# Designing a nanobody against a plasmid stabilization protein

The target is a plasmid stabilization protein: MMAKTLIYQIKAEQDVEQAIDYYREKSKVLGNKFYHELMKSYGNISDHPAIGSNRFAYELNIPNLKTWALTDFPYIIFYIEKAEYIHIYRVLHSSRQIPSWMFES

The starting nanobody, numbered sequentially along its chain, is: EVKLVESGGGLVQPGGSLRLSCAASGSTSGLDRMGWYRQTPGKQRDLVADISTGGTTYYGDSVKGRFTISRDNTKNTVYLQMNSLKPEDTAVYYCYGMVRFLAIYWGQGTQVTVSS

Every structure and outcome here is a computed prediction, not a measurement.

## CDR3 and the target's N-terminal strand

Q: The binder's Ile104, in CDR3, forms a backbone hydrogen bond with target Leu6 and nestles against Leu6, Tyr8 and Tyr42. In what direction, if any, would p.Ile104Val move predicted binding?

A: It stays about level, so the starting design remains the baseline. Valine keeps the hydrogen bond and the Tyr42 contact but loses the other packing, while binder Phe101 gains contact with target Glu17. A slightly shorter hydrophobic side chain seems tolerable.

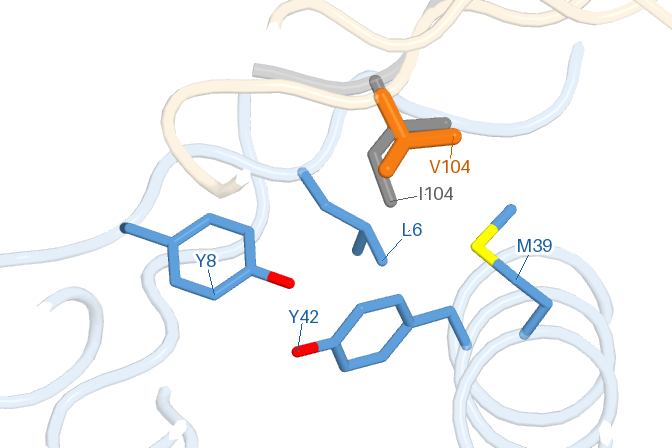
p.Ile104Val near target Leu6, Tyr8, Met39 and Tyr42, with the old side chain gray, the new one orange and target residues blue. Only one of the repeated predictions is pictured each time, with dashes for its possible hydrogen bonds; some don't hold up in repeat predictions, and the text doesn't count them.

Q: In CDR2, Thr53 has no steady partner and Tyr58 rests on target His36. Does p.Thr53Ser + p.Tyr58Phe + p.Ile104Pro sacrifice predicted binding strength?

A: Yes, and no reliable pose emerges. Proline lacks the backbone NH used in strand pairing, a plausible cause, though this step isolates none of the substitutions.

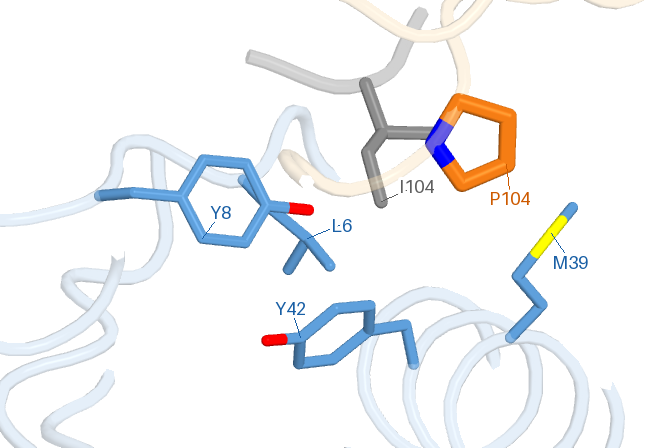
p.Ile104Pro near target Leu6, Tyr8, Met39 and Tyr42.

Q: The binder's Tyr105 lies against target Thr5. Would p.Tyr105Asp hurt its modelled grip?

A: Yes, it weakens, and the binder's placement becomes uncertain. A short, charged aspartate probably cannot cover the threonine as a ring does.

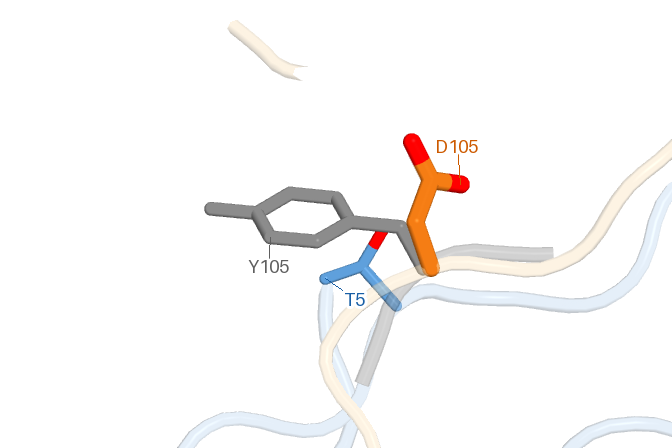
p.Tyr105Asp beside target Thr5.

## CDR3 between strand and helix

Q: The binder's Phe101 leans on Glu13 in a target helix. How does p.Phe101Tyr affect the computed favourability of binding?

A: It goes up, and this variant becomes the baseline. Tyrosine keeps the same contact. Its hydroxyl may suit the polar surroundings, but the contacts do not explain the gain.

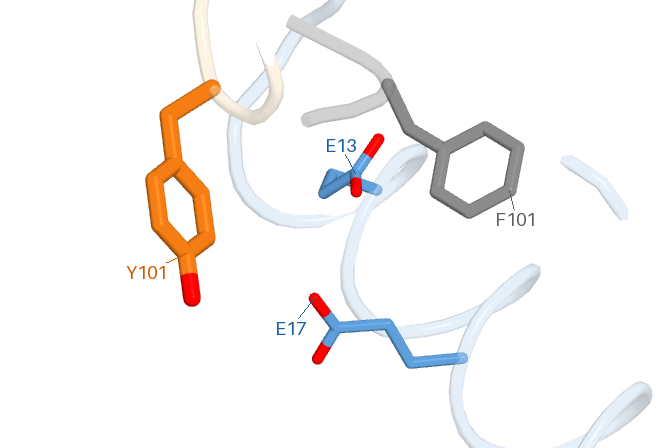
p.Phe101Tyr near target Glu13 and Glu17, with the old binder overlaid on the new pose.

Q: Arg33, in CDR1, hydrogen-bonds to and lies against target Tyr35, while Arg100 forms salt bridges with target Glu13 and Glu17. True or false: p.Arg33Lys + p.Arg100Asp + p.Ile104Gln would cost predicted binding.

A: True, a great deal, and no dependable pose remains. Aspartate could repel the glutamates, and glutamine brings a polar group to a hydrophobic patch, but their effects cannot be separated.

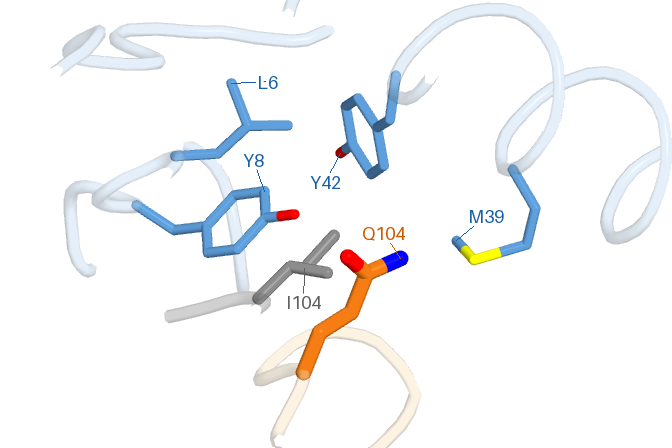
p.Ile104Gln near target Leu6, Tyr8, Met39 and Tyr42.

Q: The binder's Leu102 pairs its backbone with that of target Tyr8. Which way, if any, would p.Leu102Phe move predicted binding?

A: It stays about the same, and the baseline stands. Phenylalanine keeps the pairing and reaches target Ile7. Binder Tyr101 gains a hydrogen bond to target Glu17, and Ile104 meets target Met39 as Leu47 leaves it. Added contacts need not bring a net gain.

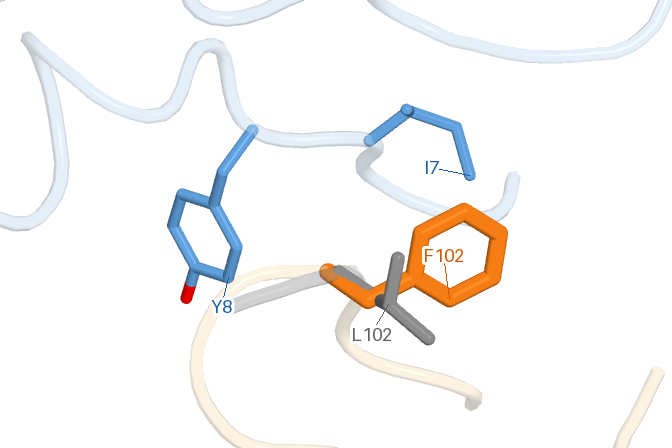
p.Leu102Phe beside target Ile7 and Tyr8.

Q: Arg100 pairs with target Glu13 and Glu17. Does p.Arg100Lys sacrifice predicted strength?

A: No, strength is roughly preserved, and the baseline keeps arginine. Lysine only grazes Glu13, while binder Ile104 picks up target Met39. The salt bridges seem dispensable, at least while the positive charge remains.

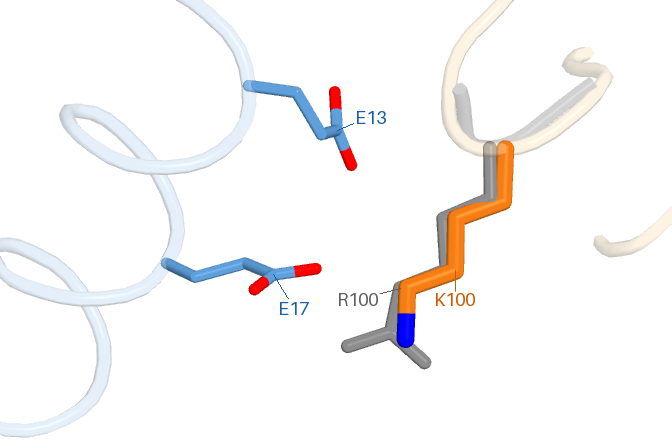
p.Arg100Lys near target Glu13 and Glu17.

Q: In CDR3, Met98 contacts target Met39, Ala103 brushes target Thr5, Leu6 and Ile7, and Tyr105 covers Thr5. Would p.Met98Phe + p.Ala103Val + p.Tyr105Ser hurt the modelled grip?

A: Yes, severely, leaving no trustworthy pose. Crowding at 98 or 103 and the lost ring at 105 are all possible causes.

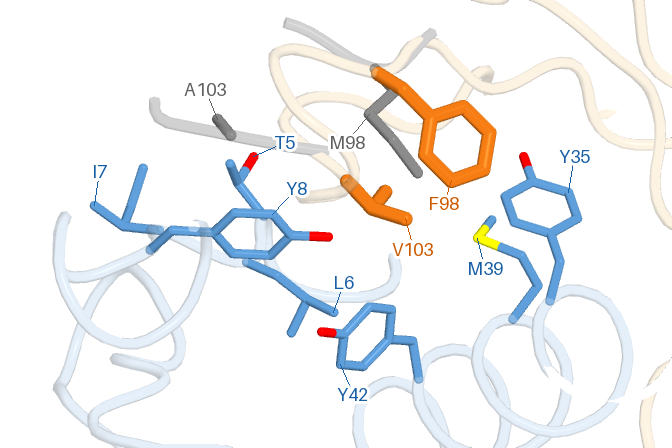
p.Ala103Val and p.Met98Phe overlaid on the earlier pose, near target Thr5, Leu6, Ile7, Tyr8, Tyr35, Met39 and Tyr42.

## The patch at target Leu6, Tyr8 and Tyr42

Q: Ile104 sits against this patch and bonds to the backbone of target Leu6. How does p.Ile104Gly affect the computed favourability of binding?

A: It drops sharply, and the pose becomes uncertain. Glycine probably leaves the patch uncovered and makes the pairing strand too flexible.

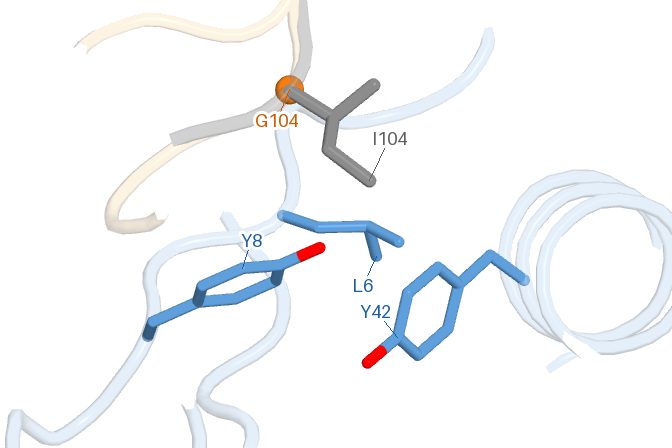
p.Ile104Gly overlaid on the earlier pose, near target Leu6, Tyr8 and Tyr42.

Q: True or false: p.Ile104Tyr, at that same patch, would cost predicted binding.

A: True, the loss is large, with no convincing pose. The rigid ring is probably too bulky. Taken with valine and glycine, this suggests a site for a medium-sized hydrophobic side chain.

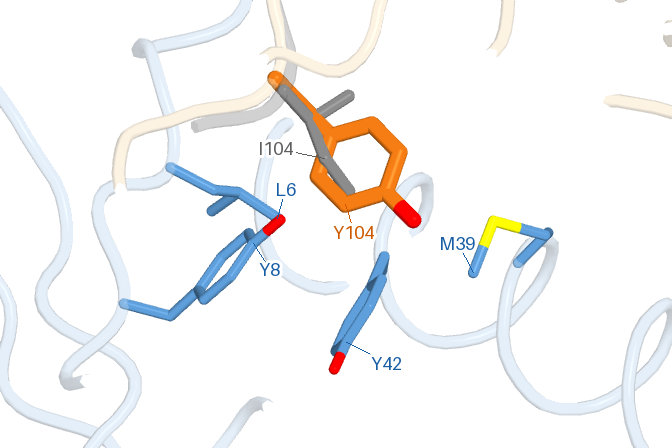
p.Ile104Tyr near target Leu6, Tyr8, Met39 and Tyr42.

## The helix bearing target Tyr35 and Met39

Q: Tyr96, at the base of CDR3, presses against target Met39. In what direction, if any, would p.Tyr96Asp move predicted binding?

A: Steeply downward, with no settled pose. Replacing a ring with a charge beside the nonpolar methionine probably removes packing and makes burial costly.

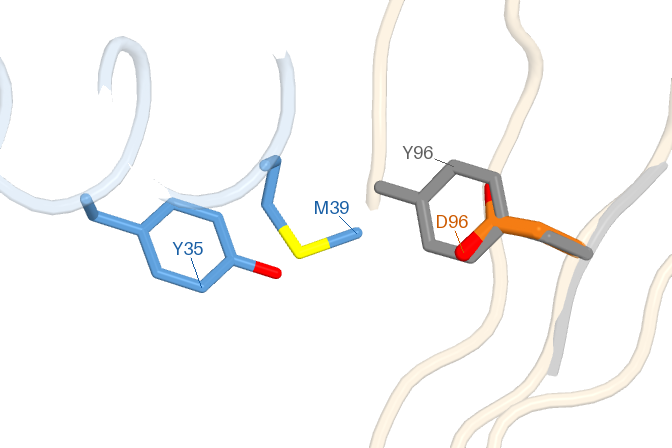
p.Tyr96Asp overlaid on the earlier pose, near target Tyr35 and Met39.

Q: Asp50, in CDR2, touches target Tyr35 and hydrogen-bonds to it. Does p.Asp50Ser sacrifice predicted strength?

A: Yes, heavily, and the binder cannot be placed reliably. Serine is shorter and uncharged, so it probably cannot replace the carboxylate as a partner for the tyrosine.

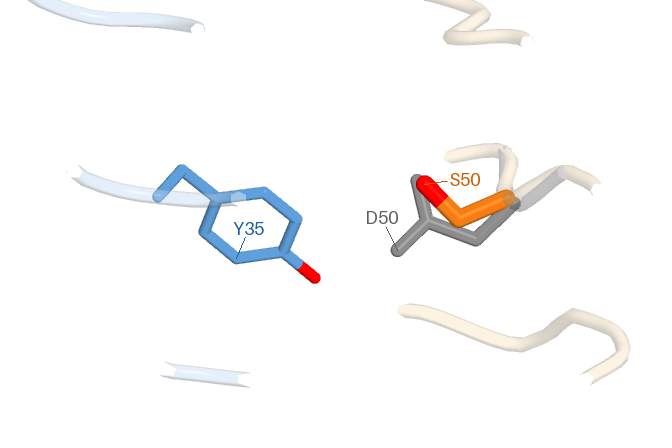
p.Asp50Ser overlaid on the earlier pose, beside target Tyr35.

Q: Tyr96 meets target Met39, Ile104 the Leu6 patch, and Tyr105 target Thr5. Would p.Tyr96Asn + p.Ile104Tyr + p.Tyr105Leu hurt the modelled grip?

A: Yes, greatly, and no credible pose results. Tyr104 is already damaging alone, so this step says little about the other substitutions.

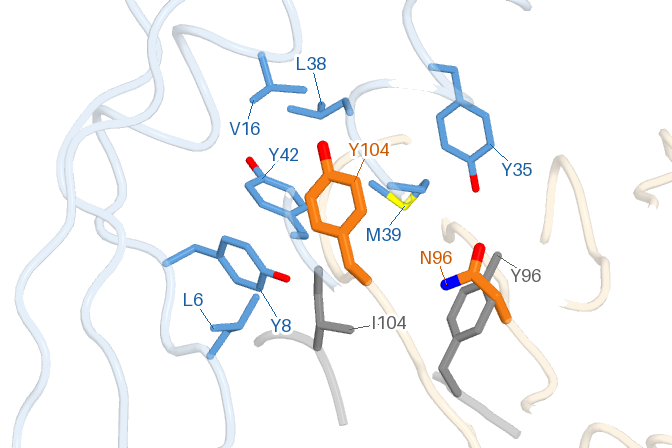
p.Ile104Tyr and p.Tyr96Asn near target Leu6, Tyr8, Tyr35, Met39 and Tyr42.

## Across the CDR loops

Q: In the baseline, Tyr101 touches target Glu13, Leu102 pairs with target Tyr8, and Ile104 occupies the Leu6 patch. How does p.Tyr101Phe + p.Leu102Phe + p.Ile104Met affect the computed favourability of binding?

A: It rises greatly, making this the new baseline. The restored Phe101 touches Glu13 and Glu17, Phe102 keeps the backbone pairing, and Met104 keeps isoleucine's contacts. In the framework, Gln39 gains a hydrogen bond to target Asp47, and Asp46 meets target Lys40. Flexible methionine may fit the patch better, but it is never tested alone, so the credit belongs to the combination.

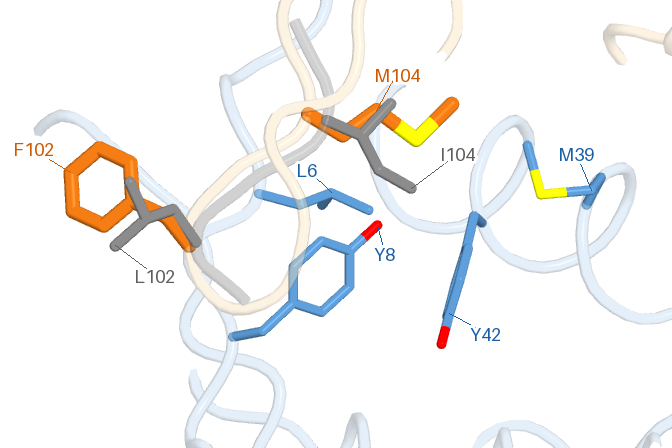
p.Ile104Met and p.Leu102Phe near target Leu6, Tyr8, Met39 and Tyr42.

Q: Arg33 hydrogen-bonds to target Tyr35, Tyr58 now lies along target Asn32, Tyr35 and His36, and Ala103 skims the target from Thr5 to Tyr8. True or false: p.Arg33Pro + p.Tyr58Pro + p.Ala103Phe would cost predicted binding.

A: True, by a wide margin, and the pose is unresolved. The prolines remove side chains that engage the helix and may distort the backbone, while phenylalanine may crowd the strand. Any of them could be responsible.

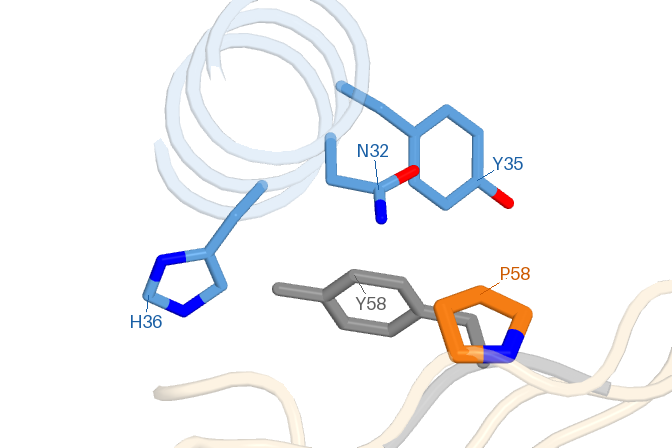
p.Tyr58Pro overlaid on the earlier pose, near target Asn32, Tyr35 and His36.

Q: Arg33 still hydrogen-bonds to target Tyr35. Which way, if any, would p.Arg33Lys alone move predicted binding?

A: Upward, and it joins the baseline. Lysine keeps the hydrogen bond and also lies against the tyrosine, perhaps because its slimmer tip fits more easily. Its earlier appearance in a weaker combination is thus a poor guide to its own effect.

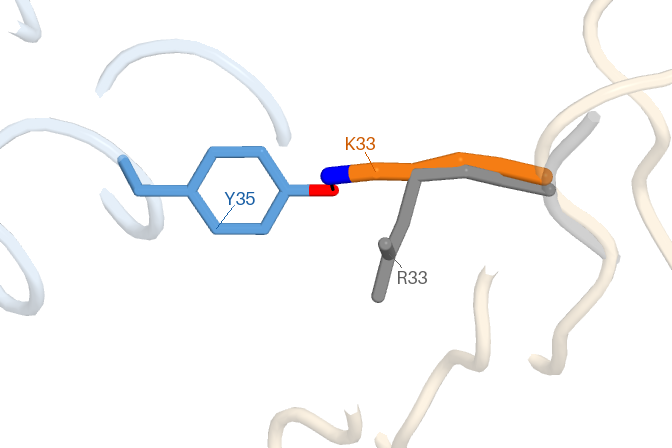
p.Arg33Lys beside target Tyr35.

## What this target wants from a binder

The best design carries p.Arg33Lys + p.Leu102Phe + p.Ile104Met. It has a confidently modelled interface and is predicted to bind far better than the start.

Its sequence is: EVKLVESGGGLVQPGGSLRLSCAASGSTSGLDKMGWYRQTPGKQRDLVADISTGGTTYYGDSVKGRFTISRDNTKNTVYLQMNSLKPEDTAVYYCYGMVRFFAMYWGQGTQVTVSS

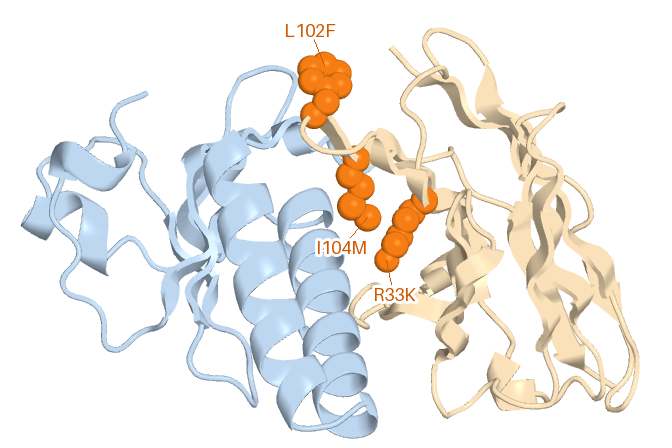
The final complex, with the target pale blue, the binder pale orange and side chains that differ from the start as orange spheres.

The predictions favor a CDR3 that pairs with the target's strand, through the backbones of binder 102 and 104 to target Tyr8 and Leu6. Position 104 suits a medium-sized hydrophobic side chain, with methionine in the best design. Position 102 accepts leucine or phenylalanine, and Tyr105 covers target Thr5. Near target Glu13 and Glu17, the favored designs have a positive residue at 100 and an aromatic one at 101.

On the other helix, the predictions favor Asp50 and Lys33 as partners for target Tyr35, and Tyr96 against target Met39. Binder Tyr58 and Met98 also contact this helix, and framework residues such as Arg45 and Trp106 extend the interface, though none of these is tested alone.

The predictions argue against glycine or tyrosine at 104, aspartate at 96 or 105, and serine at 50. Prolines at the interface and a negative charge at 100 also look risky, though that evidence comes only from combined substitutions.